Mutating an antibody Fv against an Archaeoglobales DUF2551 protein

The target is a DUF2551 domain-containing protein from Archaeoglobales: MSVKDEGVKGEEVKESADVNPKVTKEIEVRLRKYLDRDKKKVRSALLRILLSGKKYTTDEIYEELKASGVDIKMRGVSAMVGLISARLGIVKMELGNKNRYYLKKEYYDLVRRILEEYMIKAEKNED

The starting binder is an antibody Fv: VH: EVQLEESGGGLVTPGGSLRLSCAASGYTMSYRDSSWVRQTPEKRLEWVAFILAFFSVASYPDTVKGRFTISRDDAKNTLYLQMSSLQSEDTAMYYCTRELLLTLEYWGRGTTLTVSS VL: QAVVTQESALTTSPGETVTLTCRSSTGAVEGSYAVNWVQEKPDHLFTGLIGATNRKLAGVPVRFSGSLIGGKAALTITGAQTEDEAIYFCALDTFITTVFGGGTKLTVL

The two are predicted to dock like this:
């Protein structure tokens, strides 16, 4: 696991005012379904990495997941990031020599809340 | 009711080793992140170890990396901090904490480590 | 490495509103942090107050609130009480690390 940092730029704070409630609810439904399929806790680990607010290449995500103890191959990371970007709509891509992915600002609170619920639910269901 | 109880603190000479324990009750420890946080005699709080929910992977600040090891025994519902190469700067009250995604939910009452010749 | 800065001491009176702040040396505090506020009372009694920047933990009085103001994290006590006299720490927490501020000693006279 890499060393910490507080991460992001705060030059404006209007993302919640710009977000359509219908879109947010659709993303919430997709997030819950995404985590319902998380048998090995890999999807929750990816979302936790993105909650740091850093911009990551897929190589960097792979290294962070491996450092977190997740058993995954690089091809799996690329496929997973591609799907989360295309289907969940919560990730932005910044073009460069290697593309960088990061969580859209307006969804940090939603992702955090859903992941918290998932962790609480997972504890209850394992009993 | 959630409870965290640290134990194992004491007096150690420089270069020595000690293991702290934190017994958890009221929840399953592996389903939450856990940390060790210490308060120095100067009253500063310092994070010293973190272990992820669901996994055994840990992280540490540079000040203790290589000397401290956090671990969790799921069968005993207990968190550990193994400390070695202890120095006077490690003197502190040590707390275990339960976290839920970066939220410091619960604190134990602490156990004292004194490193002195 | 980030340095987290808090007021060293603040004095208020019962019934007054007081705001404690928490700043990062690396830039504005944004929503990607889980900002924690923790209260320390005598005999090393630590109580979590706020997590995830603005979410009160169970049992925390309604007078406590957390927010982001001007690129800083803030803990506001609306209608301070004498029992609120304590040391208040903020923590800027990422998935990987936690960095604590130096603490603010709040005196309520």
């Amino acid at each position: 696991m890499s060393v910490k940092d507080e991460g992001v730029k705060g030059e404006e704070v209007k993302e919640s005012a710009d977000v359509n409630p219908k879109v947010t609810k659709e993303i919430e439904v997709r997030l819950r379904k995404y985590l319902d399929r998380d048998k090995k806790k890999v999807r929750s680990a990816l979302l936790r990495i993105l909650l740091s607010g850093k911009k990551y290449t897929t190589d960097e995500i792979y290294e962070e997941l491996k450092a977190s103890g997740v058993d995954i191959k690089m091809r799996g990371v690329s496929a997973m990031v591609g799907l989360i970007s295309a289907r969940l709509g919560i990730v932005k891509m910044e073009l460069g020599n290697k593309n960088r992915y990061y969580l859209k600002k307006e969804y940090y609170d939603l992702v955090r809340r859903i992941l918290e619920e998932y962790m609480i639910k997972a504890e209850k269901n394992e009993d | 009711e959630v409870q965290l109880e640290e134990s194992g603190g004491g007096l150690v000479t420089p270069g020595g080793s000690l293991r702290l324990s934190c017994a958890a009750s009221g929840y399953t420890m592996s389903y939450r992140d856990s940390s060790w946080v210490r308060q120095t005699p100067e009253k500063r709080l310092e994070w010293v170890a973190f272990i992820l929910a669901f996994f055994s992977v840990a992280s540490y600040p540079d000040t203790v990396k290589g000397r401290f090891t956090i671990s969790r025994d799921d069968a005993k519902n207990t968190l550990y901090l193994q400390m070695s190469s202890l120095q006077s700067e490690d003197t502190a009250m040590y707390y275990c904490t339960r976290e839920l995604l970066l939220t410091l939910e619960y604190w134990g009452r602490g156990t004292t480590l004194t490193v002195s010749s | 490495q980030a340095v987290v800065t808090q007021e060293s001491a603040l004095t208020t009176s019962p019934g007054e509103t007081v705001t404690l702040t928490c700043r990062s040396s690396t830039g504005a505090v944004e929503g990607s942090y889980a900002v924690n506020w923790v209260q320390e009372k005598p005999d090393h009694l630590f109580t979590g107050l706020i997590g995830a920047t603005n979410r009160k933990l169970a049992g925390v009085p309604v007078r406590f609130s957390g927010s982001l103001i001007g690129g800083k994290a803030a803990l506001t006590i609306t209608g301070a009480q004498t029992e609120d006299e304590a040391i208040y720490f903020c923590a800027l927490d990422t998935f990987i690390t936690t960095v604590f501020g130096g603490g603010t000693k709040l005196t309520v006279l």

The site is mostly helical, mixing charged target residues such as Arg48, Glu116 and Glu123 with nonpolar ones such as Met119. Binder residues are marked HC (heavy chain) or LC (light chain), and unmarked residues are the target's. Numbering runs sequentially along each chain. All structures and binding effects are computed, not measured. Each trial mutates the baseline, the best design so far.

1. HC Val57, in CDR-H2, rests against Ala67 and Ser68. What does HC p.Val57Asn do? It ranks far worse, and no reliable binding pose emerges. A polar amide probably substitutes poorly for valine's compact nonpolar surface.

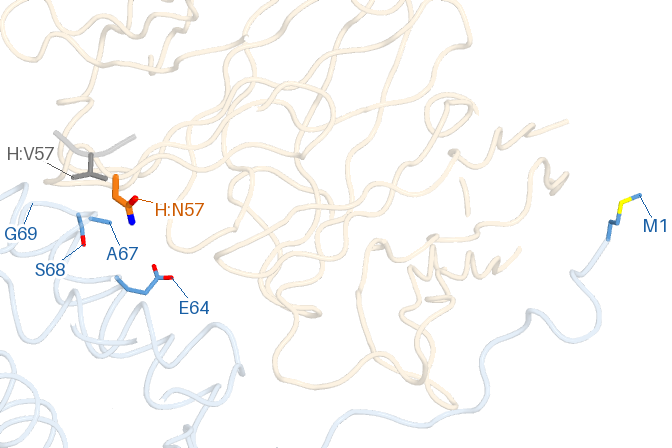
HC p.Val57Asn is shown with the old side chain gray, the new one orange, and target residues including Ala67 and Ser68 blue. These views use one predicted model apiece and draw its polar contacts as dashes; the discussion ignores those that don't recur across predictions.

2. How does LC p.Ile96Tyr fare, replacing a CDR-L3 residue that touches Val3? Predicted affinity rises, and this becomes the baseline. In a shifted pose, the tyrosine lies against Lys54 and hydrogen-bonds to Glu64, while the HC Leu101 backbone gains a hydrogen bond to Arg112. A large, uncharged ring may suit this mixed-charge surface.

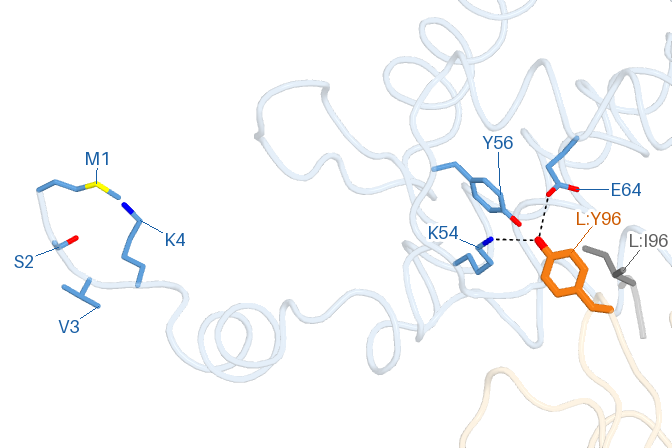
LC p.Ile96Tyr appears with target Val3, Lys54 and Glu64.

3. In CDR-H1, HC Tyr31 covers Ala122 and Glu123. What follows from HC p.Tyr31Thr? Predicted affinity falls sharply, and the binder cannot be placed with confidence. Threonine keeps a hydroxyl but presumably lacks the reach and breadth to cover this stretch of helix.

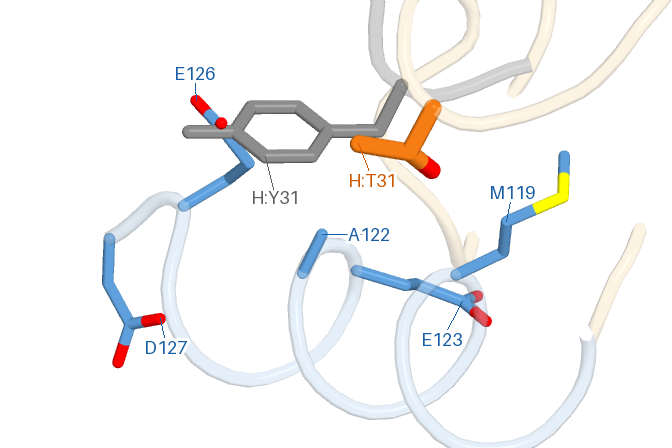
HC p.Tyr31Thr is drawn with target Ala122, Glu123 and Glu126.

4. What about LC p.Ala34Thr, where the CDR-L1 alanine only grazes Arg112? It ranks about the same, so the baseline stays. Threonine merely brushes Tyr108 and Arg112. The pose shifts and LC Tyr96 loses its hydrogen bond to Glu64, suggesting that this bond is not that tyrosine's main contribution.

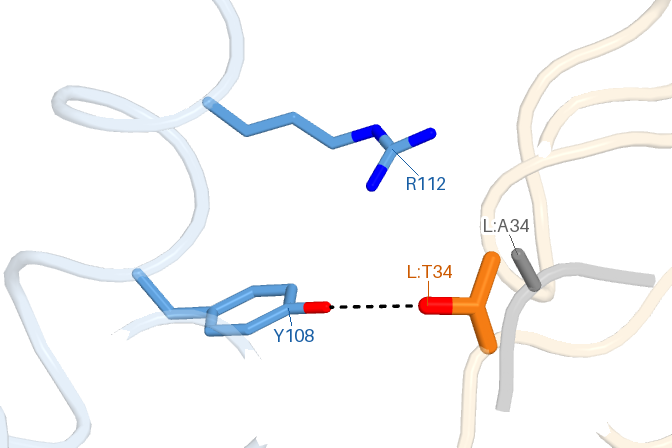
LC p.Ala34Thr is shown with target Tyr108 and Arg112.

5. HC Ala53 in CDR-H2 lightly contacts Arg48 and Met119, and HC Thr103 in CDR-H3 just reaches Glu116. What happens with HC p.Ala53Leu/p.Thr103Lys? The pair ranks far worse and yields no dependable pose. Either larger side chain could crowd the interface, but their effects cannot be separated.

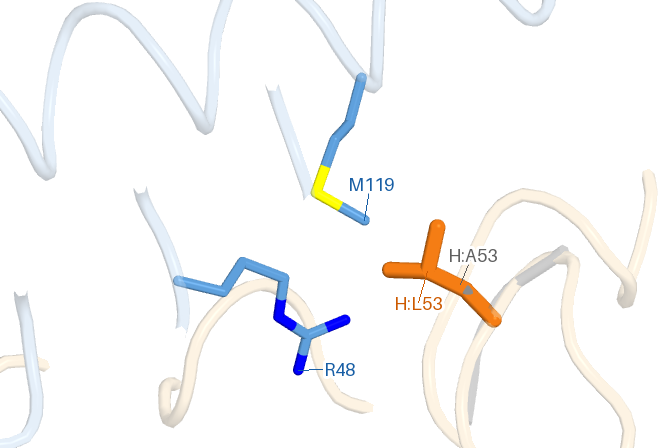
HC p.Ala53Leu is overlaid on the baseline pose with target Arg48 and Met119.

6. Where does HC p.Phe55Leu lead, given that this CDR-H2 ring sits against Lys41, Ser68, Gly69 and Val70? It is predicted to weaken binding greatly, leaving the pose uncertain. Leucine is also hydrophobic, so the ring's size and flat shape probably matter against these largely loop residues.

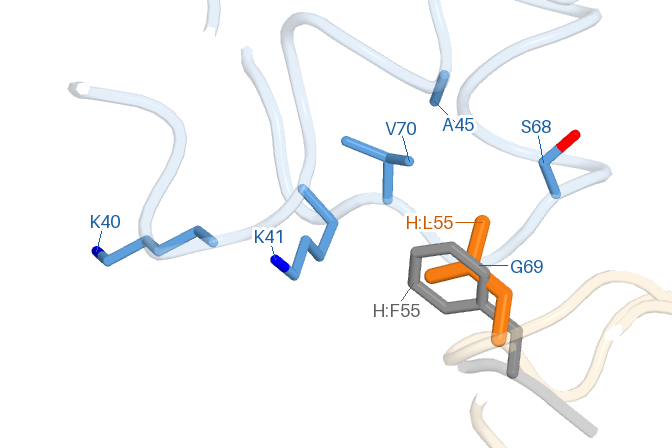
HC p.Phe55Leu appears with target Lys41, Ser68, Gly69 and Val70.

7. LC Arg55, in CDR-L2, forms a salt bridge with Glu116. How does LC p.Arg55His compare? It ranks far worse, with no trustworthy model of the complex. Histidine is shorter and mostly neutral, so it likely cannot maintain the charge pair.

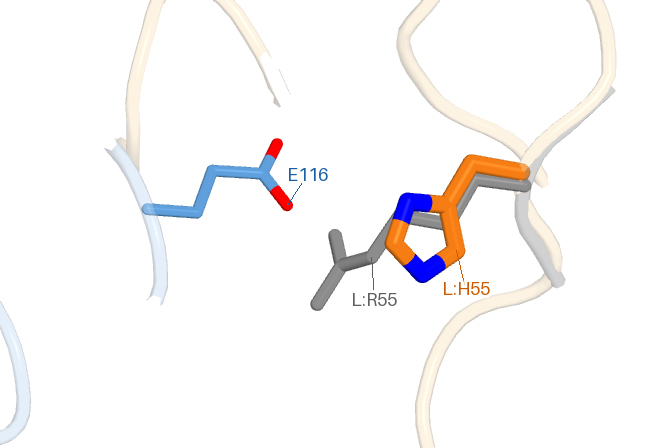
LC p.Arg55His is overlaid on the baseline pose with target Glu116.

8. HC Leu102 in CDR-H3 has no consistent target contact, while LC Phe95 in CDR-L3 leans on Arg48 and Ser52. What comes of HC p.Leu102Gln/LC p.Phe95Tyr? Predicted affinity rises greatly, and both mutations enter the baseline. The glutamine skims Arg48, and LC Tyr95 packs against Ser52 and Glu64, taking over the Glu64 hydrogen bond from LC Tyr96, which now rests on Arg48. HC Tyr31 gains a hydrogen bond to Glu126, as does HC Thr103 to Arg112. The added hydroxyl may help organize this network, but neither mutation can be credited alone.

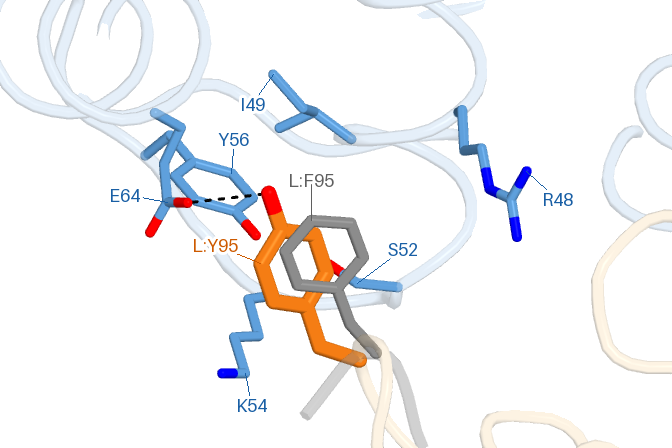
LC p.Phe95Tyr is drawn with target Arg48, Ser52 and Glu64.

9. With LC Tyr95 touching Ser52 and bonded to Glu64, what does a positive charge bring in LC p.Tyr95Arg? The design ranks worse. Arginine forms a salt bridge with Glu64, hydrogen-bonds to Ser68 and touches Ile49. However, HC Leu52 and LC Tyr96 lose their packing against Arg48, and HC Thr103 its bond to Arg112. These losses apparently outweigh the new charge pair.

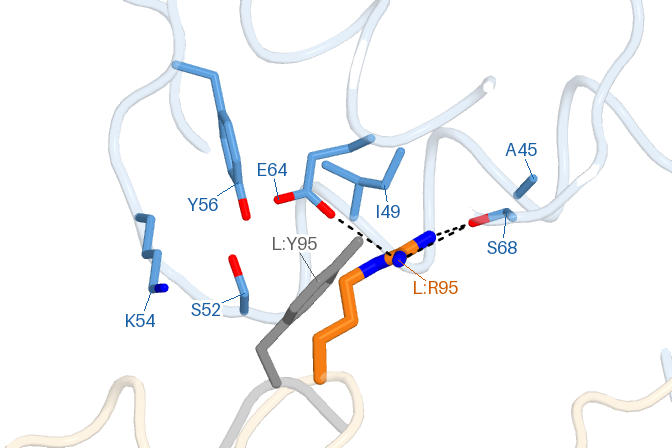
LC p.Tyr95Arg is shown with target Ile49, Ser52, Glu64 and Ser68.

10. HC Arg32, in CDR-H1, makes a salt bridge with Glu123. What is the effect of HC p.Arg32Trp? Predicted affinity falls steeply. Tryptophan lies against Ile120 and Glu123 and hydrogen-bonds to the latter, and LC Tyr95 gains contact with Arg48. Gone are the salt bridge, the packing of HC Thr28 on Glu123 and HC Phe54 on Met119, and the bond from HC Thr103 to Arg112. Neutral bulk seems a poor exchange for charge here.

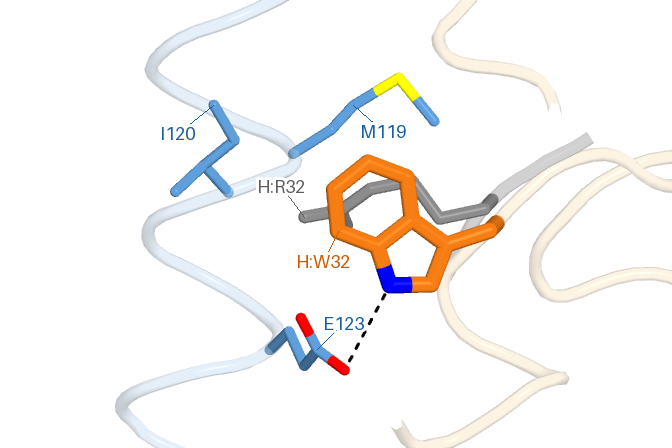
HC p.Arg32Trp appears with target Met119, Ile120 and Glu123.

11. What if LC p.Tyr96Glu replaces the ring resting on Arg48 with an acid? The variant ranks far worse. Glutamate forms a salt bridge with Lys54 but also sits near the negative Glu64. Although LC Tyr95 gains a hydrogen bond to Ser68, HC Tyr31, HC Leu52 and HC Phe55 all lose contacts. Repulsion and the missing ring are both plausible causes.

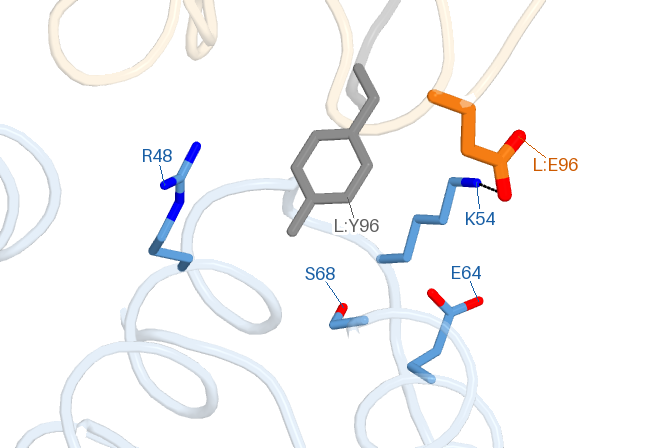
LC p.Tyr96Glu is drawn with target Arg48, Lys54 and Glu64.

12. HC Leu52, in CDR-H2, also presses against Arg48. What does HC p.Leu52Thr do? It is predicted to strengthen binding and joins the baseline. Threonine hardly reaches Arg48, the pose shifts, and packing is lost between HC Phe55 and Gly69 and between HC Val57 and Ala67. The contacts do not explain the gain.

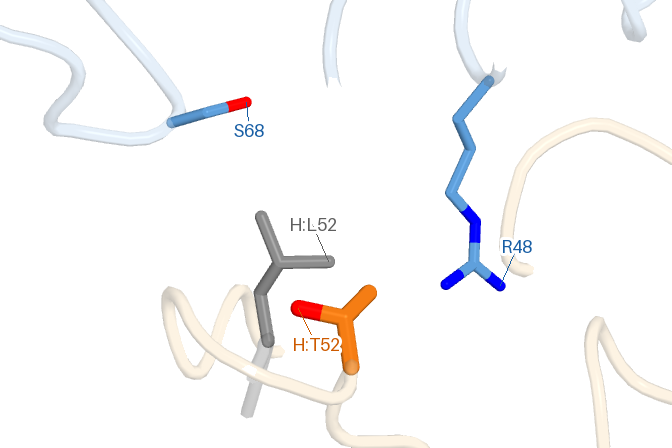
HC p.Leu52Thr is shown with target Arg48 and Ser68.

13. Nearby, HC Phe54 contacts Lys41 and Met119. How does an added hydroxyl, HC p.Phe54Tyr, fare? It ranks far worse. The ring keeps Lys41 but loses Met119, and the pose moves. The HC Leu101 backbone bond to Arg112 disappears, along with the packing of LC Tyr95 on Glu64 and LC Tyr96 on Arg48. The hydroxyl may be too polar or bulky beside methionine.

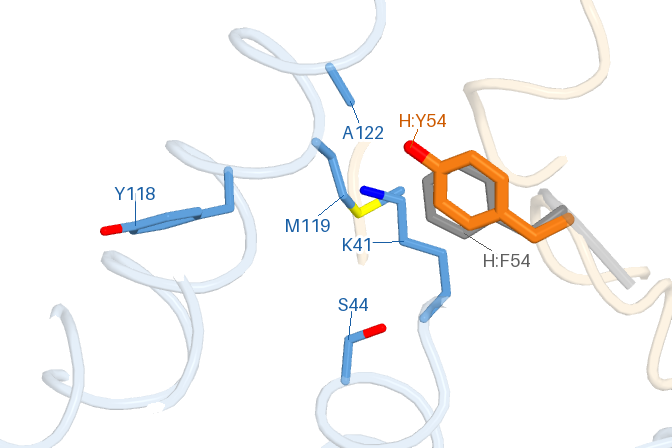
HC p.Phe54Tyr appears with target Lys41, Tyr118 and Met119.

14. HC Tyr106, in CDR-H3, makes no lasting contact with the target. What should we expect of HC p.Tyr106Lys? Predicted affinity falls. Lysine finds no steady partner either, yet the pose shifts, with the same losses at Arg112, Glu64 and Arg48 as in the previous trial. The tyrosine may act indirectly, perhaps by supporting its loop.

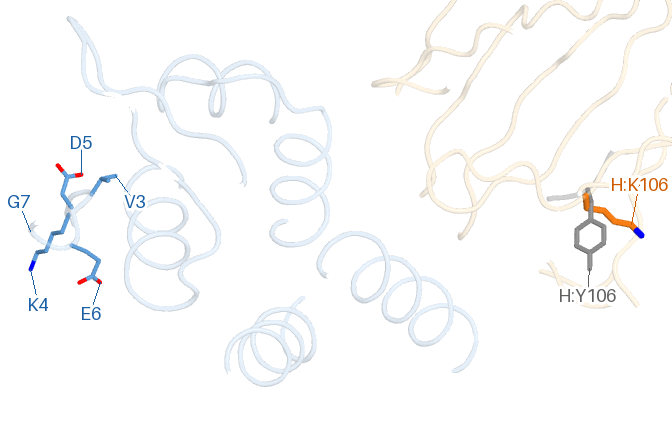
HC p.Tyr106Lys is drawn with target Val3 through Gly7.

15. HC Asp33, in CDR-H1, holds Arg48 in a salt bridge. What results from HC p.Asp33Glu? It is predicted to weaken binding markedly. Glutamate only grazes Arg48, and in the altered pose HC Phe55 regains Gly69 while LC Tyr95 loses its packing against Glu64. The charge is unchanged, so the bridge probably depends on aspartate's shorter length.

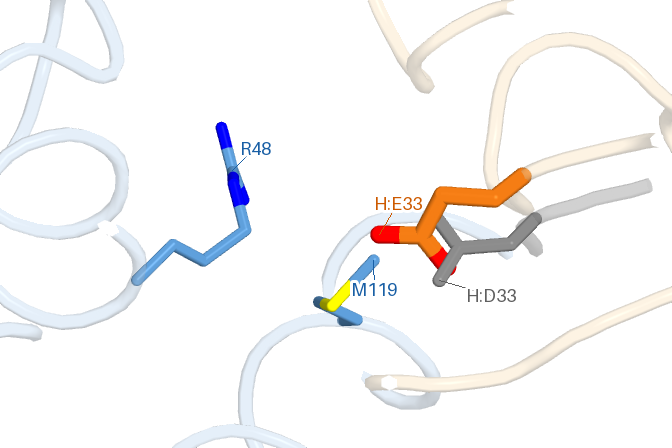
HC p.Asp33Glu is shown with target Arg48 and Met119.

16. How does LC p.Gly31Asp compare, at a CDR-L1 glycine in faint contact with Tyr108? Predicted affinity is essentially unchanged, and the baseline stays. Aspartate only skirts Lys105 and Tyr108, likely too loosely for its charge to count.

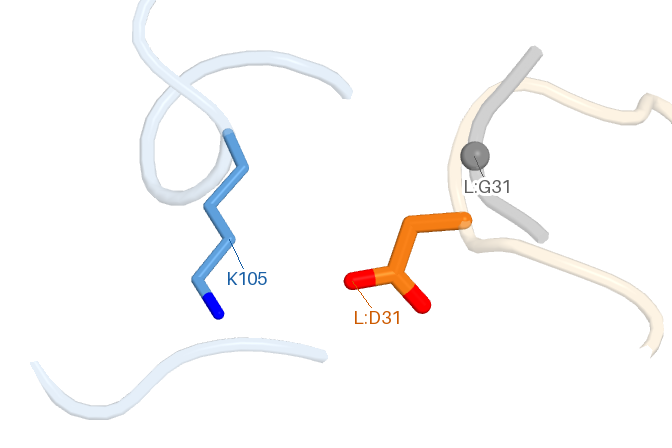
LC p.Gly31Asp appears with target Lys105.

The best design carries HC p.Leu52Thr/p.Leu102Gln and LC p.Phe95Tyr/p.Ile96Tyr, has a confidently modelled interface, and ranks far better than the start: VH: EVQLEESGGGLVTPGGSLRLSCAASGYTMSYRDSSWVRQTPEKRLEWVAFITAFFSVASYPDTVKGRFTISRDDAKNTLYLQMSSLQSEDTAMYYCTRELLQTLEYWGRGTTLTVSS VL: QAVVTQESALTTSPGETVTLTCRSSTGAVEGSYAVNWVQEKPDHLFTGLIGATNRKLAGVPVRFSGSLIGGKAALTITGAQTEDEAIYFCALDTYYTTVFGGGTKLTVL

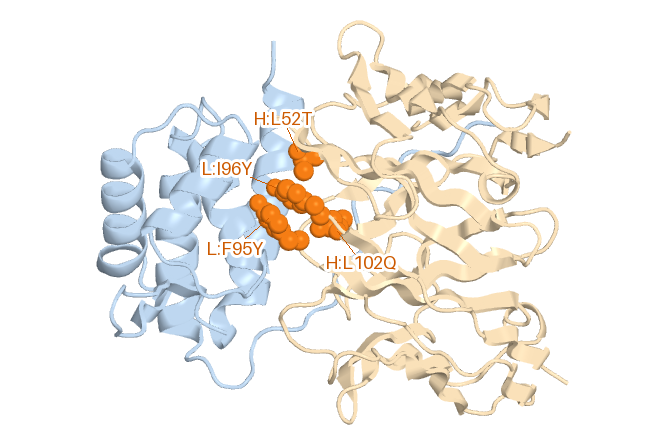
The final complex shows the target in pale blue and the binder in pale orange, with side chains that differ from the start as orange spheres.

What, then, does this target want? The predictions favor charge pairs of the proper reach: HC Asp33 with Arg48, HC Arg32 with Glu123, and LC Arg55 with Glu116. They also favor tyrosine at HC 31, phenylalanines at HC 54 and HC 55, and nonpolar valine at HC 57. HC Leu100 and HC Leu101 cover the helix around Met119, though no trial tests them.

In CDR-L3, the preferred side chains are neutral aromatics, with LC Tyr96 against Arg48 and LC Tyr95, introduced together with HC Gln102, bonded to Glu64. Small, polar threonine is favored over leucine at HC 52, while the mutations at LC 31 and LC 34 make little difference. The predictions argue against shrinking the interface rings, adding a hydroxyl at HC 54, enlarging HC 53 and HC 103 together, placing lysine at HC 106, or trading either CDR-L3 tyrosine for a charge, even one that makes a salt bridge.